Q: What is the target, and where is the site?

A: It is a response regulator with a CheY-like receiver domain and a winged-helix DNA-binding domain. The site spans a strand of the receiver domain and nearby helices and loops.

Q: The target sequence is: MATILIIDDSPTDVRVFTTLLERAGHQVVAVSSAEEGIERVRTDMPNLVIMDVIMPGMNGFQATRTLTRDPKTQNVPIVMITTKSMETDRVWGLRQGARAFITKPVNEKELLACINELLPSEK

The starting binder, a nanobody, is: QVQLVESGGGLVQPGGSLRLSCAASGFTGIVIADSWVRQAPGEGFEWVSSILSSGTIYDGDSAKGRFTTSRDDAKNTLYLQMSNLQPEDTGVYYCATLLRITPDLFITSWGQGTQVTVSS

Folding the sequences together gives this model.
């Protein structure tokens, strides 16, 4: 399966996502800030990032842009998951380089299908 | 499955013009927005422009005044008219489409890119 990094400052959301993804056979690492998440992507090069938008300090849009502006990390797919539901938020996420946008609360089936679509080829 | 194919790239002299096309097929959702994105050698992605399904256009700073984005809905084709091209505009140009799959799930799809080279 794959290694998935969760960048989300909500312990409740992290627990929910981790449970769903580990049950599906993925390895999960979680961090609670955008700044830590950026460093972790650079170090570990996960197969996919789940990115919360609303966080103290650097927000998820800013973190996504930082990763996609860097040639070394630009190909790591980023799925934004947030309570934000406005069309302008989704377009803004696209312009930062996000590969998917999911509105909370997260449907398990949709999350897993999205992740499978975006994960690198398994060969 | 959505397929995006860019074309129209090539070698052009400084001050020249190019028209890029992005042909789309195989849609599995509703198009929300289309974007042009470029990548210069050794750099990350830079968003050039976006056009919403409403027709509203958002231009990036590098595109303002020189590039015009349009869409032909009948042909499912996105266009980028570039004028007064300079060496710093050299790079691979991609189209990217934001698709609504369900009310709560949105996915982007990317083309393979077309090379634009601006040099004497």
């Amino acid at each position: 399966m794959a290694t998935i990094l969760i960048i989300d400052d909500s312990p409740t959301d992290v627990r929910v996502f981790t449970t769903l993804l580990e049950r599906a056979g993925h390895q999960v690492v979680a961090v609670s800030s955008a700044e830590e998440g950026i460093e972790r992507v650079r170090t570990d090069m996960p197969n996919l990032v789940i990115m919360d938008v609303i966080m103290p300090g650097m927000n998820g849009f800013q973190a996504t842009r930082t990763l996609t502006r860097d040639p070394k990390t630009q190909n790591v797919p980023i799925v934004m998951i947030t309570t934000k539901s406005m069309e302008t938020d989704r377009v803004w996420g696209l312009r930062q380089g996000a590969r998917a946008f999911i509105t909370k609360p997260v449907n398990e089936k949709e999350l897993l299908a999205c992740i499978n679509e975006l994960l690198p080829s398994e060969k | 499955q959505v397929q995006l194919v860019e074309s129209g790239g090539g070698l052009v002299q400084p001050g020249g013009s190019l028209r890029l096309s992005c042909a789309a097929s195989g849609f599995t959702g509703i198009v929300i927005a289309d974007s042009w994105v470029r990548q210069a050698p050794g750099e990350g992605f830079e968003w050039v422009s976006s056009i919403l399904s409403s027709g509203t256009i958002y231009d990036g700073d590098s595109a303002k005044g020189r590039f015009t984005t349009s869409r032909d809905d009948a042909k499912n084709t996105l266009y980028l008219q570039m004028s007064n091209l300079q060496p710093e505009d050299t790079g691979v140009y991609y189209c990217a489409t934001l698709l609504r799959i369900t009310p709560d799930l949105f996915i982007t799809s990317w083309g393979q890119g077309t090379q634009v080279t601006v040099s004497s």

What evidence is there?

A: All structures and outcomes come from a structure prediction model, and no binding is measured. Numbering is sequential along each chain and follows no antibody scheme.

Q: The first step mutates the binder: Y to E at position 58 in CDR2 and F to W at 106 in CDR3. Y58 has no steady contact, while F106 lies against target R90 and F101. Good or bad for binding?

A: Good, as predicted, and this becomes the working design. E58 forms a salt bridge with target R95, and W106 additionally reaches target E87. Charge pairing and the larger ring may both help.

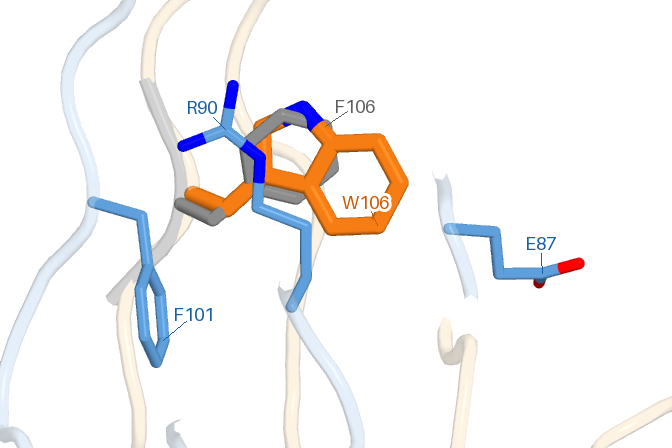
F to W at 106 by target E87, R90 and F101, with the old side chain gray, the new orange and the target blue. Each close-up shows one of several predicted models, with close polar atoms joined by dashes; the description keeps to bonds found in a majority of the models.

Q: Next come S to E at 53, which grazes target E87, and L to K at 98, which touches target R90, V91 and F101. Does the target get a stronger partner?

A: No, a far weaker one is predicted, with no reliable pose. Burying lysine's charge and bringing two acids together are both plausible costs.

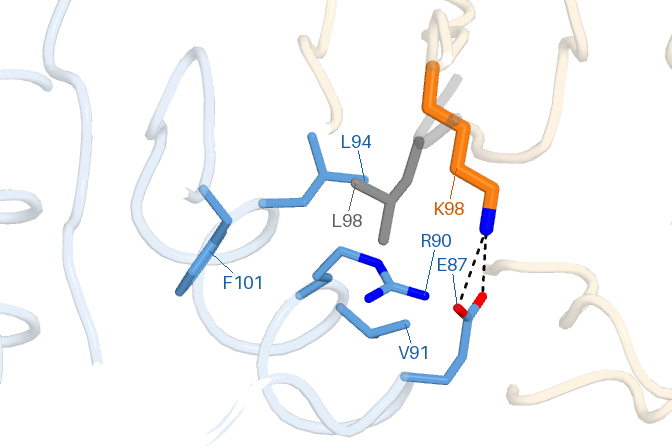
L to K at 98, among target R90, V91, L94 and F101.

Q: E to Y at 58 removes the salt-bridging acid, and L to I at 105 alters a contact with target I102 and C114. Is it correct that this outperforms the working design?

A: Incorrect; it is predicted to underperform badly and cannot be placed confidently. Losing the charge pair or branching nearer the backbone may be responsible.

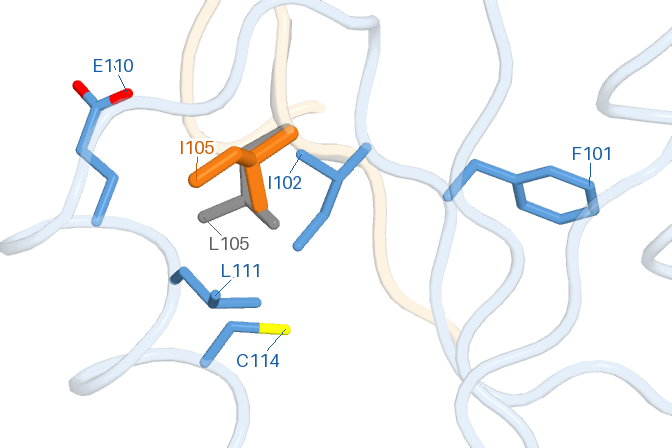
L to I at 105, near target I102, E110 and C114.

Q: Take E to Q at 58, T to N at 102, D to S at 104 and W to Q at 106. Their target partners include R95, E110, T103 and F101, respectively. Does this favor or disfavor binding?

A: It strongly disfavors predicted binding. All four new residues form hydrogen bonds, but these probably cannot replace the salt bridge and the ring's broad packing.

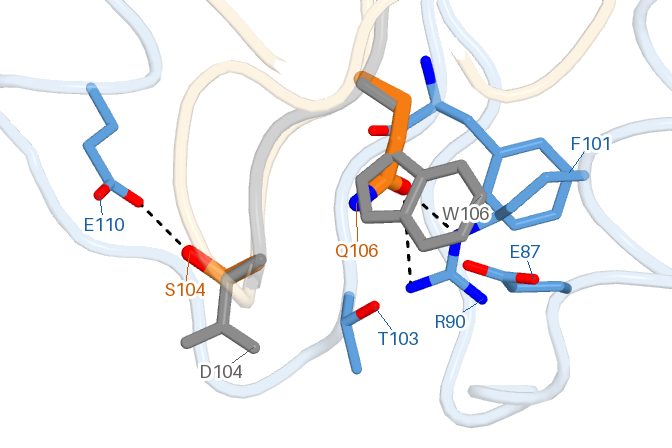
W to Q at 106 and D to S at 104, near target R90, F101 and E110.

Q: Now E to D at 58, D to T at 104 and W to Q at 106 revisit those contacts, alongside T to Q at 108, which rests on target L94 and R99. Does binding weaken or strengthen?

A: It weakens sharply in the model, leaving no trustworthy pose. Losing tryptophan is again a suspect, though nothing isolates it.

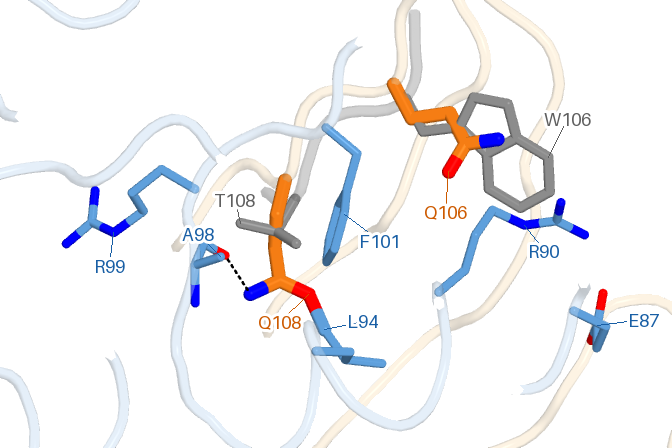
T to Q at 108 and W to Q at 106, near target R90, L94, R99 and F101.

Q: With L to F at 105, beside target I102 and C114, and T to I at 108, which hydrogen-bonds to the backbone of target A98 and R99, is binding worse?

A: Yes, far worse by prediction. F105 adds target E110 and I108 adds target F101, while threonine's side-chain bonds disappear. The larger residues may fit poorly despite touching more.

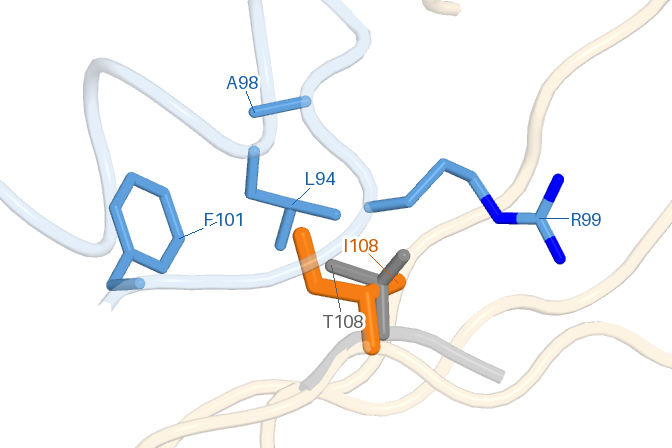
T to I at 108, near target L94, A98, R99 and F101.

Q: Consider S to G at 50, S to R at 53, I to R at 107 and T to Y at 108. The first three only brush target R95, E87 and A100, respectively, while T108 holds target L94 and R99. Good or bad?

A: Very bad for predicted binding. No dependable pose emerges, so repulsion between the new arginines and the target's own is only a guess.

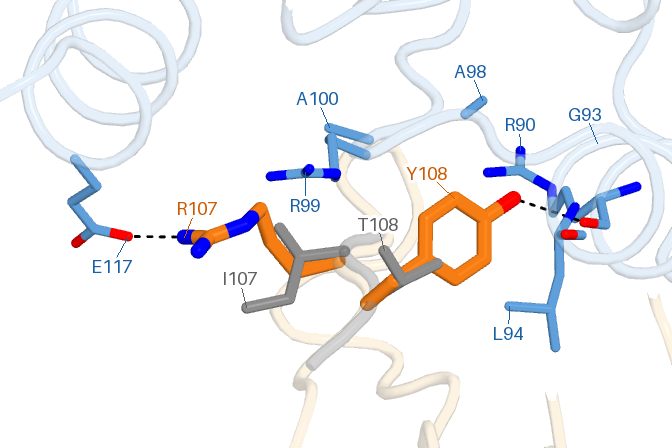
T to Y at 108 and I to R at 107, near target L94, R99 and E117.

Q: Could you check A to Y at 33 in CDR1, which skims target V91 and L94, with E to Q at 58, opposite target R95? Is that a stronger partner?

A: No, a much weaker one is expected. Y33 meets target V91, but binder L52 loses it, and Q58 hardly reaches target R95. Crowding or the missing charge could explain this.

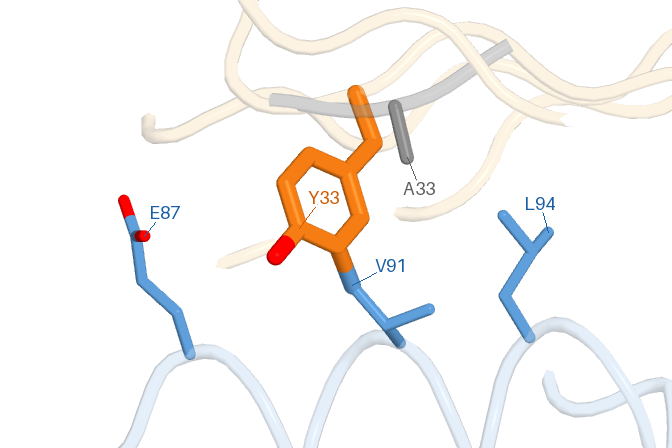
A to Y at 33, near target E87, V91 and L94.

Q: The next step has D to S at 34, which lacks steady contact, and T to V at 108, on target L94 and R99. Is it correct that this outperforms the working design?

A: Correct, in the prediction, and both mutations carry forward. V108 keeps the packing and backbone pairing, S34 still has no steady partner, and binder A33 gains target V91. Threonine's hydroxyl seems dispensable, but either mutation could supply the gain.

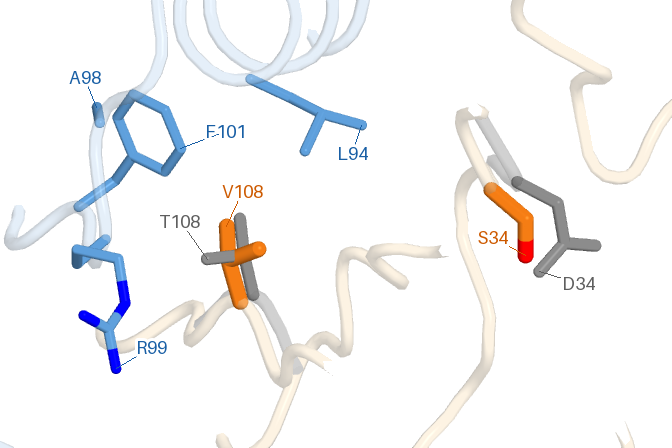
T to V at 108 and D to S at 34, with target L94, R99 and F101.

Q: Comment on S to R at 35, L to F at 52, D to P at 104 and L to N at 105. The old residues adjoin target L94, V91, T103 and I102, respectively. Is binding favored?

A: It is heavily disfavored in the model, with no convincing pose. Proline cannot donate a backbone hydrogen bond, and asparagine suits a hydrophobic patch poorly; either might disrupt CDR3.

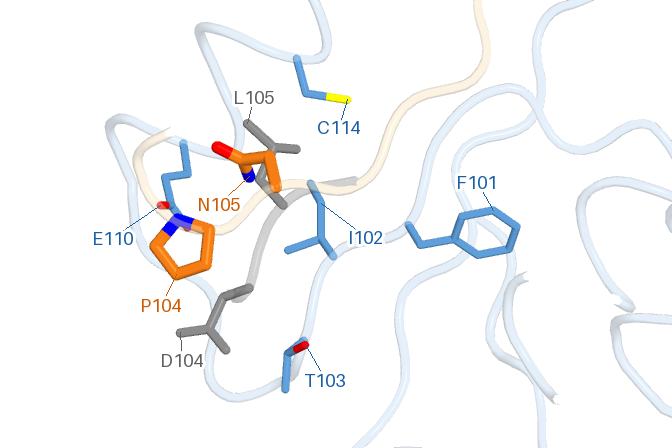
L to N at 105 and D to P at 104, overlaid on the earlier pose near target I102, T103 and C114.

Q: What about P to E at 103, which grazes target R90 and T103, and D to G at 104, which pairs with target T103 close to the like-charged E110? Does binding weaken or strengthen?

A: Neither; predicted binding is about steady, so the working design stays. E103 makes little contact and G104 keeps the backbone bond. Reduced repulsion may offset lost packing.

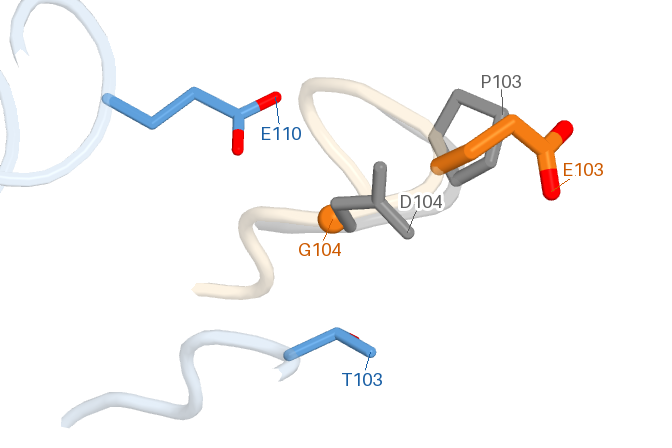
D to G at 104 and P to E at 103, near target T103 and E110.

Q: Is binding worse with L to Q at 52, on target V91, and L to M at 98, on target R90, V91 and F101?

A: Yes, much worse, as computed. Q52 loses contact and M98 trades target V91 for L94. Uncovering that valine may matter, but the mutations cannot be separated.

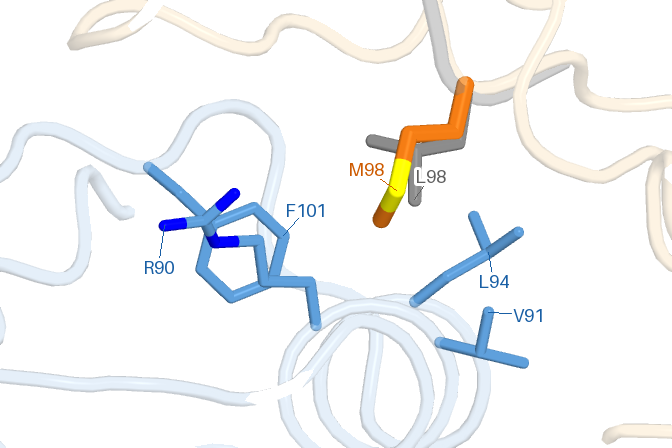
L to M at 98, among target R90, V91, L94 and F101.

Q: Good or bad: I to T at 32, against target E87, with V to Y at 108, against target L94 and R99?

A: Very bad, the model suggests. Y108 touches more of the target, but T32 disengages and binder A33, L98 and L105 lose contacts. The ring probably pushes its neighbors out of place.

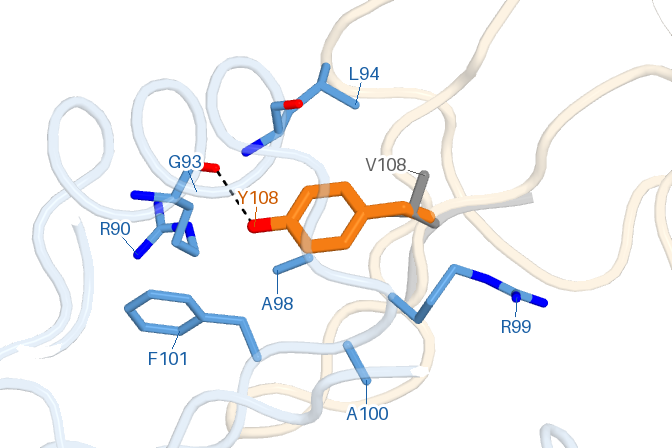
V to Y at 108, near target R90, L94, R99 and F101.

Q: Does the target get a stronger partner from L to V at 105, on target I102, E110 and C114, plus I to P at 107, lightly touching target R99 and A100?

A: No, a weaker one is predicted. V105 retains only target E110, and P107 stays marginal. Valine seems too short for the hydrophobic patch, though proline may also contribute.

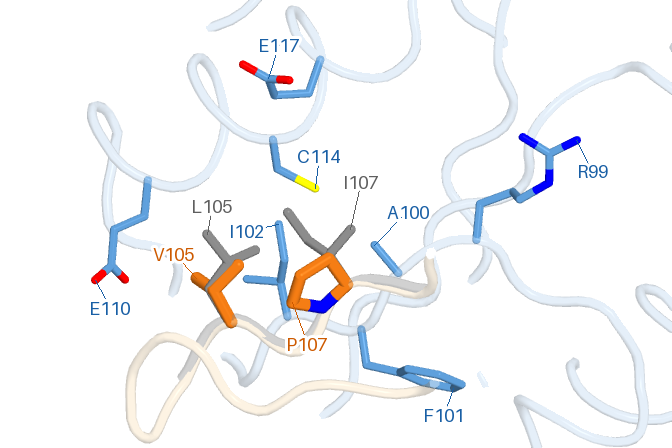
L to V at 105 and I to P at 107, near target A100, I102, E110 and C114.

Q: Now P to E at 103 and D to G at 104 return beside target T103, with L to D at 52, on target V91, and I to L at 107, near target A100. Is it correct that this outperforms the working design?

A: Correct; predicted binding improves, and all four carry forward. L107 reaches target C114 and E117, and G104's backbone bonds to target E110. D52 and E103 make little or no contact. Since the returning pair is neutral alone, leucine's new packing is a plausible but unproven cause.

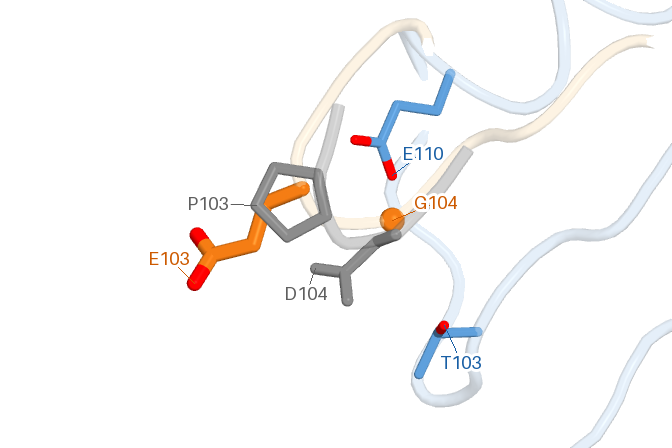
D to G at 104 and P to E at 103, beside target T103 and E110.

Q: Comment on S to G at 34, which brushes target L94, and G to Y at 104, bonded to target T103 and E110. Favored or disfavored?

A: Predicted binding is strongly disfavored. G34 stays peripheral, while Y104 lies on target T103 but loses the bond to target E110. Binder L105 and L107 also shed contacts, suggesting that the bulk shifts CDR3.

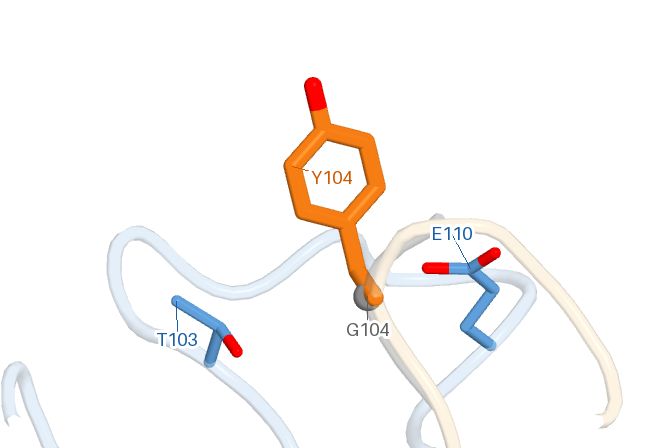
G to Y at 104, near target T103 and E110.

Q: Which design is best overall?

A: The one from step fifteen, predicted to bind far better than the start, with a confidently modelled interface. It carries S34, D52, E58, E103, G104, W106, L107 and V108.

Its sequence is: QVQLVESGGGLVQPGGSLRLSCAASGFTGIVIASSWVRQAPGEGFEWVSSIDSSGTIEDGDSAKGRFTTSRDDAKNTLYLQMSNLQPEDTGVYYCATLLRITEGLWLVSWGQGTQVTVSS

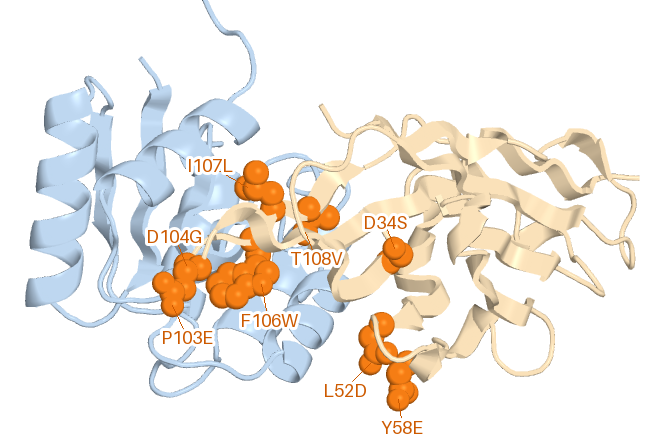
The final complex, target pale blue and binder pale orange, with mutated side chains as orange spheres.

Q: What does this target want from a binder?

A: The predictions favor a CDR3 whose backbone at 104, 106 and 108 pairs with target T103, F101 and R99. The preferred side chains are tryptophan at 106, compact valine at 108, and leucines at 98, 105 and 107 for the surface around target L94, I102 and C114. Elsewhere they favor glutamate at 58 facing target R95, while binder framework residues Q39 and F45 hold target Q74.

They disfavor bulk at 104 and 108, polar replacements at 98, 105 and 106, and removing the charge at 58. These are inferences from grouped mutations, but fit appears to matter more than added contact.